The target was a type II toxin-antitoxin system VapC family toxin from the Terrabacteria group.

Target sequence: MKYALDSDVLGCAASEGQPLGDPVRRLPQEAESEMHVGSVLLLTEVLANPLREGRATELQLLGSLLAALSLHDITRSTALLATQLAAAYRLRAPDALHLACAVEAGASAFLTANRKDFRRGEILELGVLYPENLQPFTASARSRT

Starting minibinder sequence: EKTYFEVSIEIFRDQLEENIERLERELEESDDDEEREELERQIRENRQAIAMLDELERRHREQ

In silico complex, binder last:
Amino acid sequence: MKYALDSDVLGCAASEGQPLGDPVRRLPQEAESEMHVGSVLLLTEVLANPLREGRATELQLLGSLLAALSLHDITRSTALLATQLAAAYRLRAPDALHLACAVEAGASAFLTANRKDFRRGEILELGVLYPENLQPFTASARSRT
Amino acid sequence: EKTYFEVSIEIFRDQLEENIERLERELEESDDDEEREELERQIRENRQAIAMLDELERRHREQ
């Protein structure tokens, strides 16, 4: 499985005491996983605030999470696709850009914690998953409860 | 021409380096043991963040 991660999922993985962060942190370490993807927009969205606020430890953690991803560039084609997705699904521009990168990179699913703007079953181009959907699959079906 | 990725990493590295320079000046002027320990910790953290940015850049180039 190749997941595309958005910025709030990385925020969960970096947050102290966030239980949904553990499934996200485990993704790059799974033997069956392809290298997961994210947009280069993640650099701006997740690193800028820790840098500005001098949170060097948080910056280091987020950087290591990003290093485990293949970061997909934003091209003119990406921006045009994002425009189509934003119009079709009423997405704000950053959300549409993340989704466009996910589609262009050939991701199997779009992993997000933004349930409000990314509802499952509503996006035709790519399946949406939330962090809580990962645990039973990554361990085994018998672990599901 | 430089990519989005390359420019982003440069910006972040330059700011971390500026942070270190500022913290080093504060350390030179400090004579309180607890303050000096805290400043040294922050310098170490900023250097570790630079090392992580360098690793991120290296891995990106290998793709």

All structures and outcomes described here were computed predictions, not laboratory measurements.

## Variant 1: Gln42

Lysine was put in place of the binder's Gln42, a second-helix residue with no steady target contact. Computed against the starting design, binding was essentially flat. Lysine also stayed clear of the target, and the mutation was not kept.

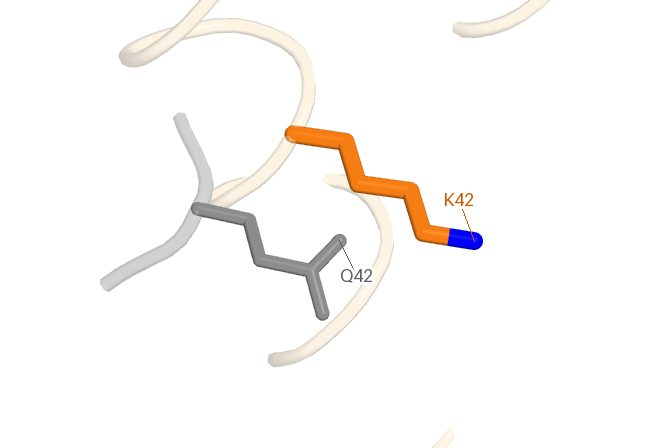
Lysine in place of Gln42, with the old side chain gray and the new one orange; target residues, blue in the close-ups, are too distant to appear. These views use one predicted model apiece and draw its polar contacts as dashes; a bond that most other predictions lack is treated as absent in the text.

## Variant 2: Phe12

Histidine was put in place of first-helix Phe12, which packed against the target's Leu43, Leu47 and Leu51. Under this mutation, the predicted interface became far weaker. The binder could not be placed reliably, perhaps because a polar ring suited this leucine patch poorly. The variant was dropped.

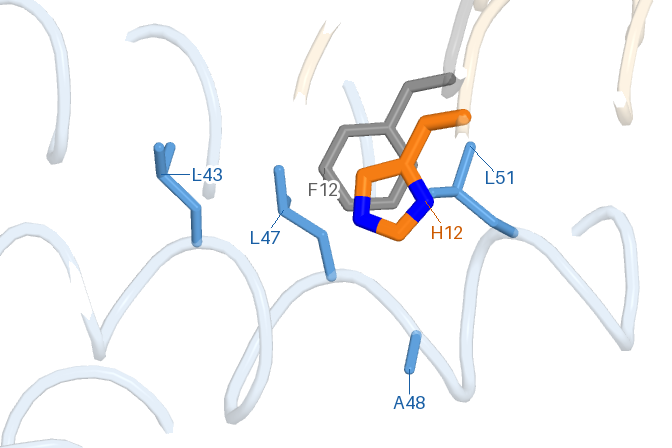
Histidine in place of Phe12, near target Leu43, Leu47 and Leu51.

## Variant 3: Tyr4, Leu16, Glu45 and Met52

This variant had histidine in place of Tyr4, alanine in place of Leu16, glutamine in place of Glu45 and tyrosine in place of Met52. Tyr4 had packed against target Val40 and Leu41 and hydrogen-bonded to Thr44, while Leu16 met target Leu51 and Leu59. Glu45 had hydrogen-bonded to target Thr57, and Met52 lay along target Gln60, Gly63 and Ser64.

After these mutations, predicted binding was far looser. No dependable pose emerged, and the variant was discarded. Lost nonpolar packing may have contributed, but no single mutation could be blamed.

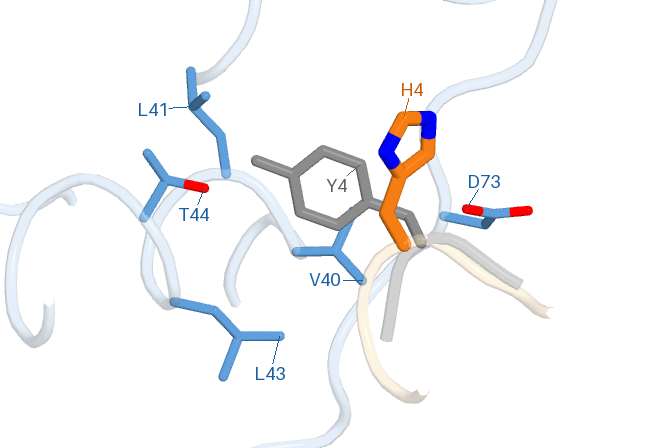
Histidine in place of Tyr4, laid onto the earlier pose near target Val40, Leu41 and Thr44.

## Variant 4: Gln15, Arg59 and His60

Tyrosine was put in place of Gln15, leucine in place of Arg59 and methionine in place of His60. Gln15 had rested on target Leu51, Arg59 had packed against target Ala67 and hydrogen-bonded to its backbone, and His60 had grazed target Leu71.

When these were introduced, the prediction was much looser binding. The pose was uncertain, and the set was rejected. Leucine could not supply arginine's side-chain hydrogen bond, one possible cause among several.

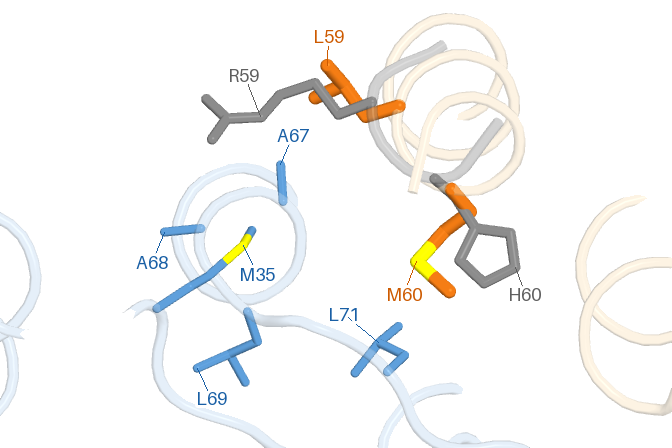
Leucine in place of Arg59 and methionine in place of His60, near target Ala67 and Leu71.

## Variant 5: Leu56

Phenylalanine was put in place of second-helix Leu56, which sat against target Leu66 and Ala67. The variant's predicted affinity was far lower than that of the best design so far. No reliable arrangement was found, suggesting that the ring was too bulky here, and leucine stayed.

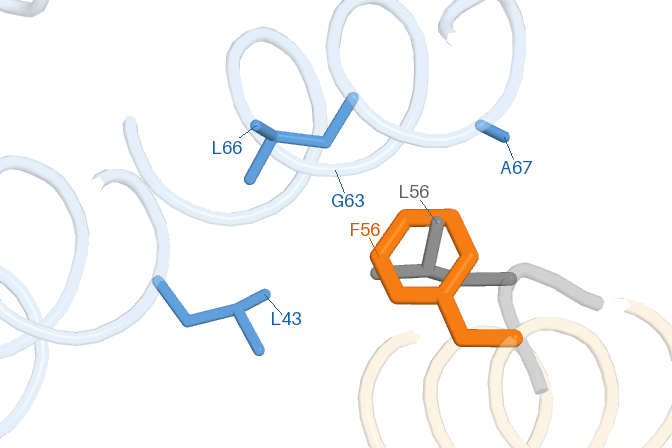
Phenylalanine in place of Leu56, near target Leu66 and Ala67.

## Variant 6: Phe12

Valine was put in place of Phe12, the ring lying on target Leu43, Leu47 and Leu51. In terms of predicted binding, this was an improvement, and it was carried forward. Valine kept the contact with Leu51, gave up Leu43 and Leu47, and reached target Leu59. Together with the histidine result, this suggested that the site needed nonpolar character more than a ring.

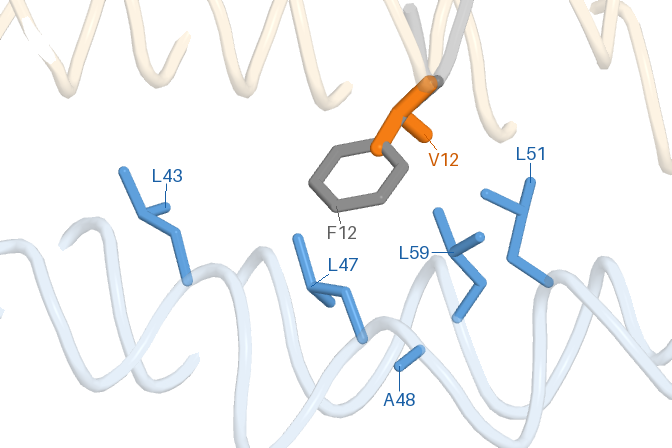
Valine in place of Phe12, near target Leu43, Leu47, Leu51 and Leu59.

## Variant 7: Phe5, Asn46, Arg59 and Gln63

This variant had valine in place of Phe5, leucine in place of Asn46, isoleucine in place of Arg59 and glycine in place of Gln63. Phe5 had packed against target Leu43 and Leu71, Asn46 had brushed target Ala56, and Arg59 had held target Ala67. Gln63 had hydrogen-bonded to target Ser70 and the backbone of Leu69 and Leu71.

Computed against the best design so far, the outcome was strongly negative for binding. The variant lacked a credible pose and was abandoned, plausibly because aromatic packing and hydrogen bonds were removed together.

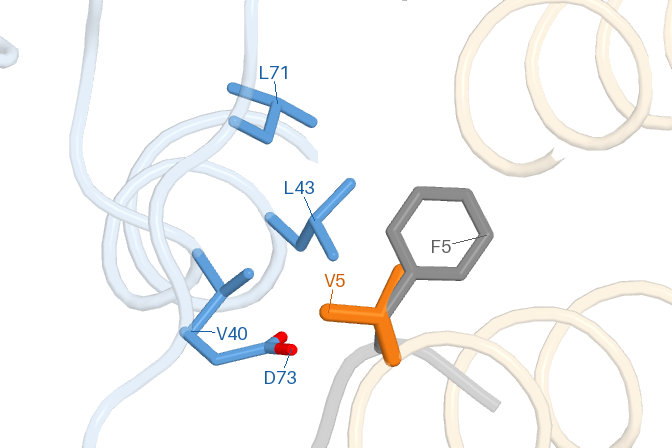
Valine in place of Phe5, laid onto the earlier pose near target Leu43 and Leu71.

## Variant 8: Glu1

Aspartate was put in place of Glu1, at the binder's N-terminus and without lasting target contact. Under this mutation, the modelled interface was neither stronger nor weaker. Aspartate preserved the charge and likewise made no steady contact, and it was not adopted.

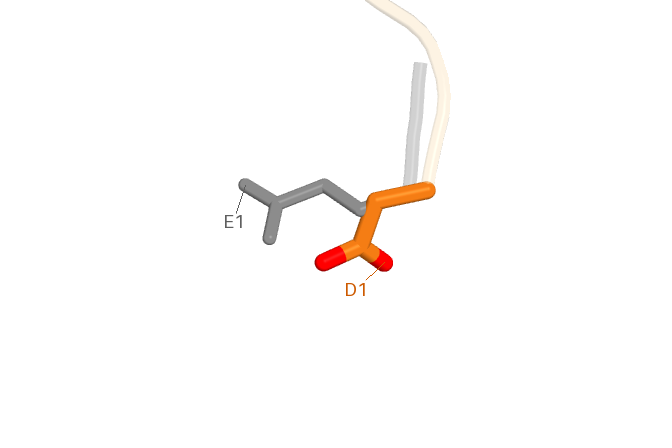
Aspartate in place of Glu1, with no target residue close enough to be drawn.

## Variant 9: Leu16

Methionine was put in place of Leu16, which by then only skimmed target Leu59. After this mutation, the binder was expected to bind more loosely, so leucine was retained. Methionine packed against Leu59, and the binder's Glu45 and His60 gained hydrogen bonds to target Thr57 and Asp73, respectively. However, Met52 lost its packing on target Gln60. These mixed changes did not clearly explain the decline.

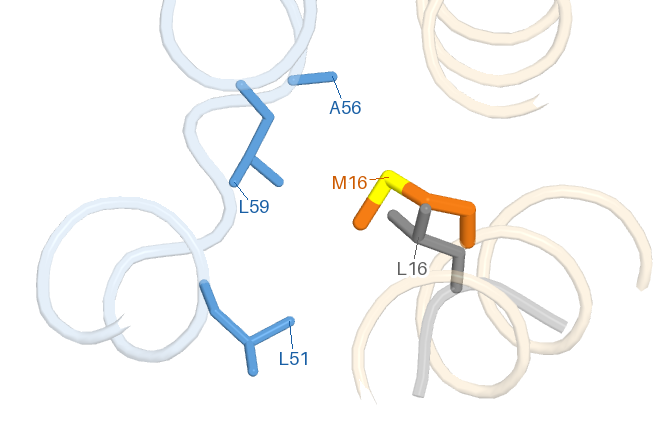
Methionine in place of Leu16, near target Leu51, Ala56 and Leu59.

## Variant 10: Ala49

Tyrosine was put in place of second-helix Ala49, which lightly touched target Ala56, Leu59 and Gln60. With tyrosine introduced, predicted binding was far looser. The variant had no well-defined pose and was dropped. The large ring probably lacked room between the facing helices.

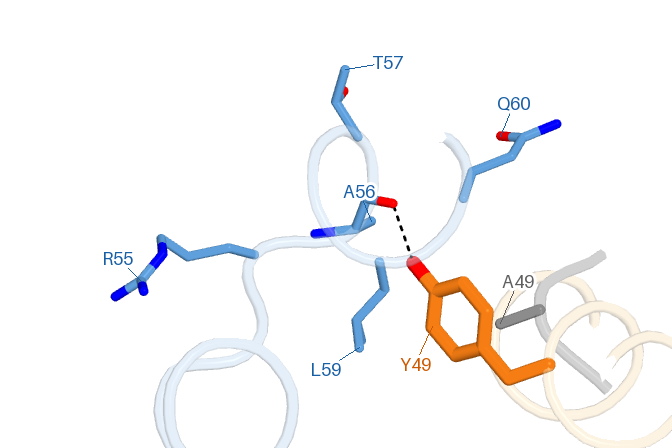
Tyrosine in place of Ala49, near target Ala56, Leu59 and Gln60.

## Variant 11: Glu45

Aspartate was put in place of Glu45, then in marginal contact with target Ala56 and Thr57. Predicted affinity seemed about the same as that of the best design so far. The shorter acid kept those faint contacts, while the binder's Arg59 lost its hydrogen bond to target Ala67 at no evident cost. Glutamate remained.

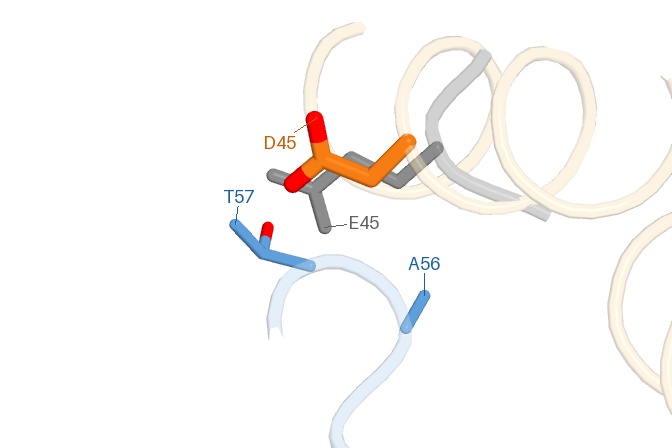
Aspartate in place of Glu45, near target Ala56 and Thr57.

## Variant 12: His60

Tyrosine was put in place of His60, which grazed target Leu71 from the end of the second helix. For predicted binding, this was a step forward, and the variant became the best design so far. Tyrosine packed against Leu71 and hydrogen-bonded to target Asp73, although the binder's Gln63 lost its bond to target Ser70. A longer, hydroxyl-tipped ring apparently suited this mix of nonpolar and acidic neighbors.

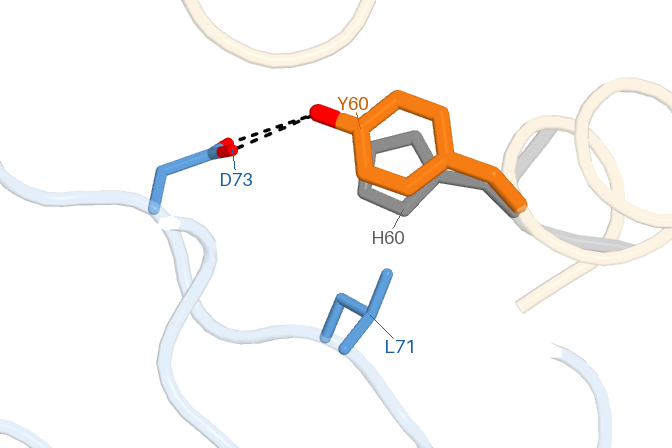
Tyrosine in place of His60, near target Leu71 and Asp73.

## Variant 13: Glu45, Asn46, Gln48 and Met52

This variant had valine in place of Glu45, tyrosine in place of Asn46, glutamate in place of Gln48 and phenylalanine in place of Met52. The first three original residues had only brushed the target around Ala56, Thr57 and Gln60, whereas Met52 packed along target Gln60, Gly63 and Ser64.

The computed outcome was sharply negative for binding, and the set was rejected. Val45 and Tyr46 packed against target Ala56, Tyr46 hydrogen-bonded to the backbone of target Gly54, and Phe52 extended to target Ala67. Elsewhere, the binder's Phe5, Ile9 and Leu56 gained packing, while Val12, Arg59 and Tyr60 lost some. The added bulk may have shifted the binder into a poorer fit.

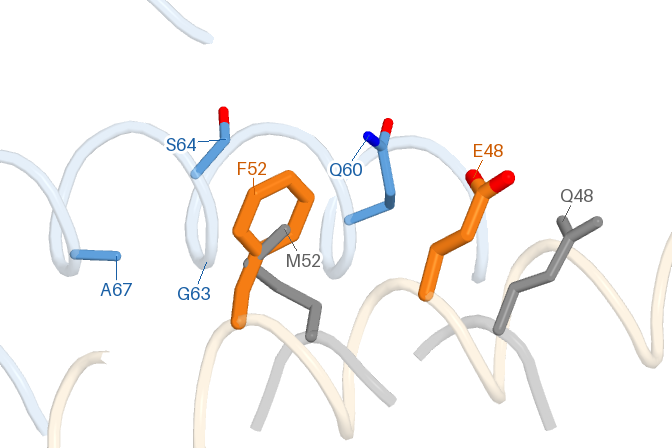
Phenylalanine in place of Met52 and glutamate in place of Gln48, near target Gln60, Gly63, Ser64 and Ala67.

## Variant 14: Leu23, Glu24 and Leu53

Phenylalanine was put in place of both Leu23 and Leu53, and lysine in place of Glu24. None of the original residues had touched the target consistently. Under these mutations, the predicted interface became stronger, and all were carried forward.

Phe23 and Lys24 stayed off the target, but Phe53 packed against target Leu47, Leu59 and Gly63. The binder's Ala49 settled against target Gln60, and Val12 lost target Leu59. The new ring may have filled space beside the glycine, though it was not tested alone.

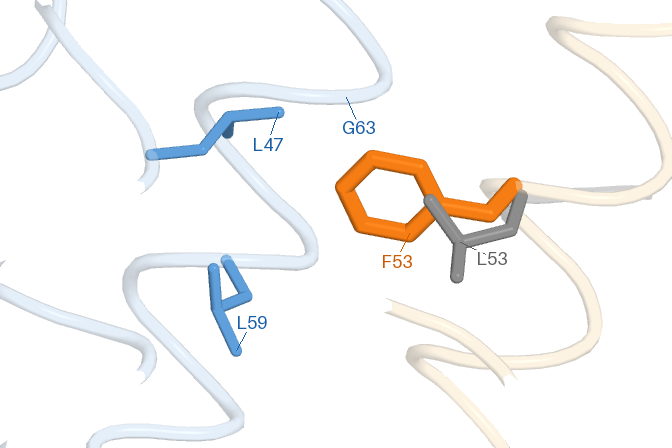
Phenylalanine in place of Leu53, near target Leu47, Leu59 and Gly63.

## Variant 15: Gln48, Ala49, Met52 and Phe53

This variant had asparagine in place of Gln48, isoleucine in place of Ala49, glutamine in place of Met52 and leucine in place of Phe53. Gln48 had skimmed target Gln60, Ala49 and Met52 had packed against it, and Met52 and Phe53 had both met target Gly63.

After these mutations, the binder was predicted to bind much more loosely. Its placement was unreliable, and the set was discarded. Crowding at position 49, polarity at 52 and loss of the ring at 53 were all possible causes.

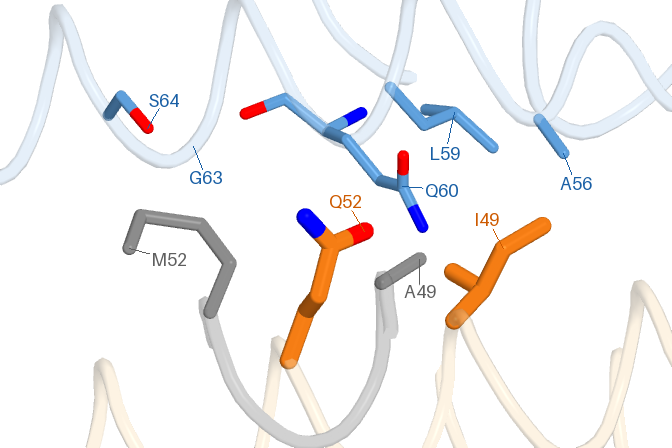
Glutamine in place of Met52 and isoleucine in place of Ala49, near target Leu59, Gln60, Gly63 and Ser64.

## Variant 16: Phe5, Leu56 and Arg59

Tyrosine was put in place of Phe5, isoleucine in place of Leu56 and proline in place of Arg59. Phe5 had contacted target Leu43 and Leu71, Leu56 had met target Leu66 and Ala67, and Arg59 had hydrogen-bonded to the Ala67 backbone.

With these introduced, far looser binding was predicted. No trustworthy pose resulted, and the variant was dropped. Proline may have disrupted the helix, although the other mutations also altered packing residues.

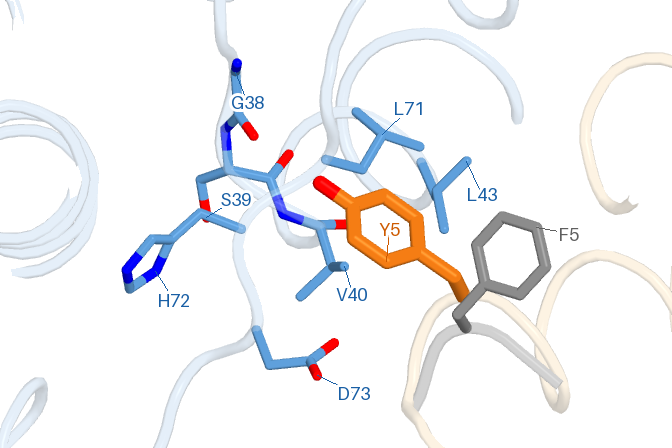
Tyrosine in place of Phe5, laid onto the earlier pose near target Leu43 and Leu71.

## Variant 17: Ser8, Asp33, Gln48 and Asp54

This variant had valine in place of Ser8, glycine in place of Asp33, serine in place of Gln48 and asparagine in place of Asp54. Ser8 had rested against target Leu43, Gln48 had grazed target Gln60, and neither aspartate had made steady contact.

Its predicted affinity was higher than that of the best design so far, and it was kept. The new residues had the same target partners as the old, while Tyr4 lost packing on target Leu43 and Tyr60 on target Leu71. Valine plausibly matched Leu43 better than polar serine had, but the contacts did not single out a cause.

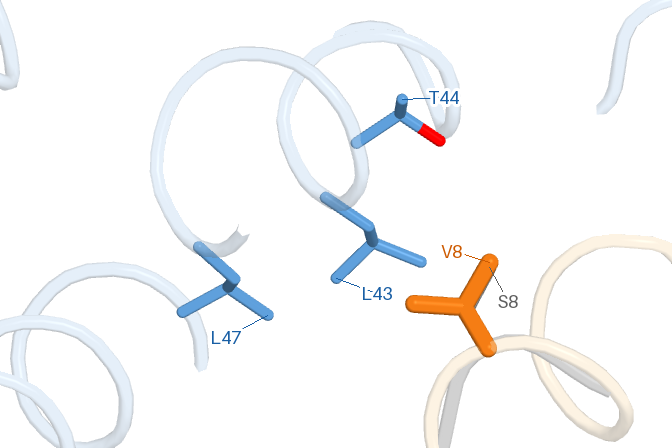
Valine in place of Ser8, near target Leu43, Thr44 and Leu47.

## The final design and what the target favored

Variant 17 was the best overall and also carried the mutations of variants 6, 12 and 14. Its interface was modelled with confidence, and its predicted binding was far better than that of the starting design.

Final sequence: EKTYFEVVIEIVRDQLEENIERFKRELEESDDGEEREELERQIRENRSAIAMFNELERRYREQ

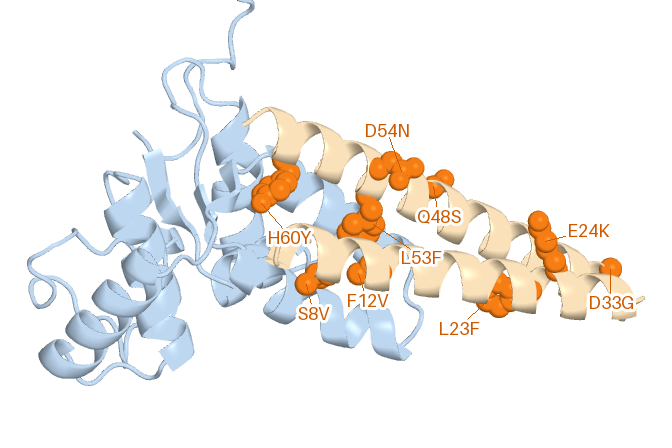
The final complex, with the target pale blue, the binder pale orange and side chains that differ from the start as orange spheres.

The predictions favored nonpolar side chains of well-matched size against the target's leucine-rich helices. On the binder's first helix, aromatic Tyr4 and Phe5 covered the target around Val40, Leu41, Leu43 and Leu71, while compact valines at 8 and 12 met target Leu43 and Leu51. On the second helix, small Ala49, flexible Met52, aromatic Phe53 and aliphatic Leu56 lined the target from Leu59 to Ala67. Hydrogen-bonding side chains suited the edges: Tyr4 paired with target Thr44, Arg59 with the Ala67 backbone, Tyr60 with Asp73 and Gln63 with the Leu71 backbone.

The predictions disfavored histidine at binder position 12, methionine at 16, and aromatic rings at 49 or 56. Every variant that replaced Phe5, Met52 or Arg59 also fared far worse, although always alongside other mutations.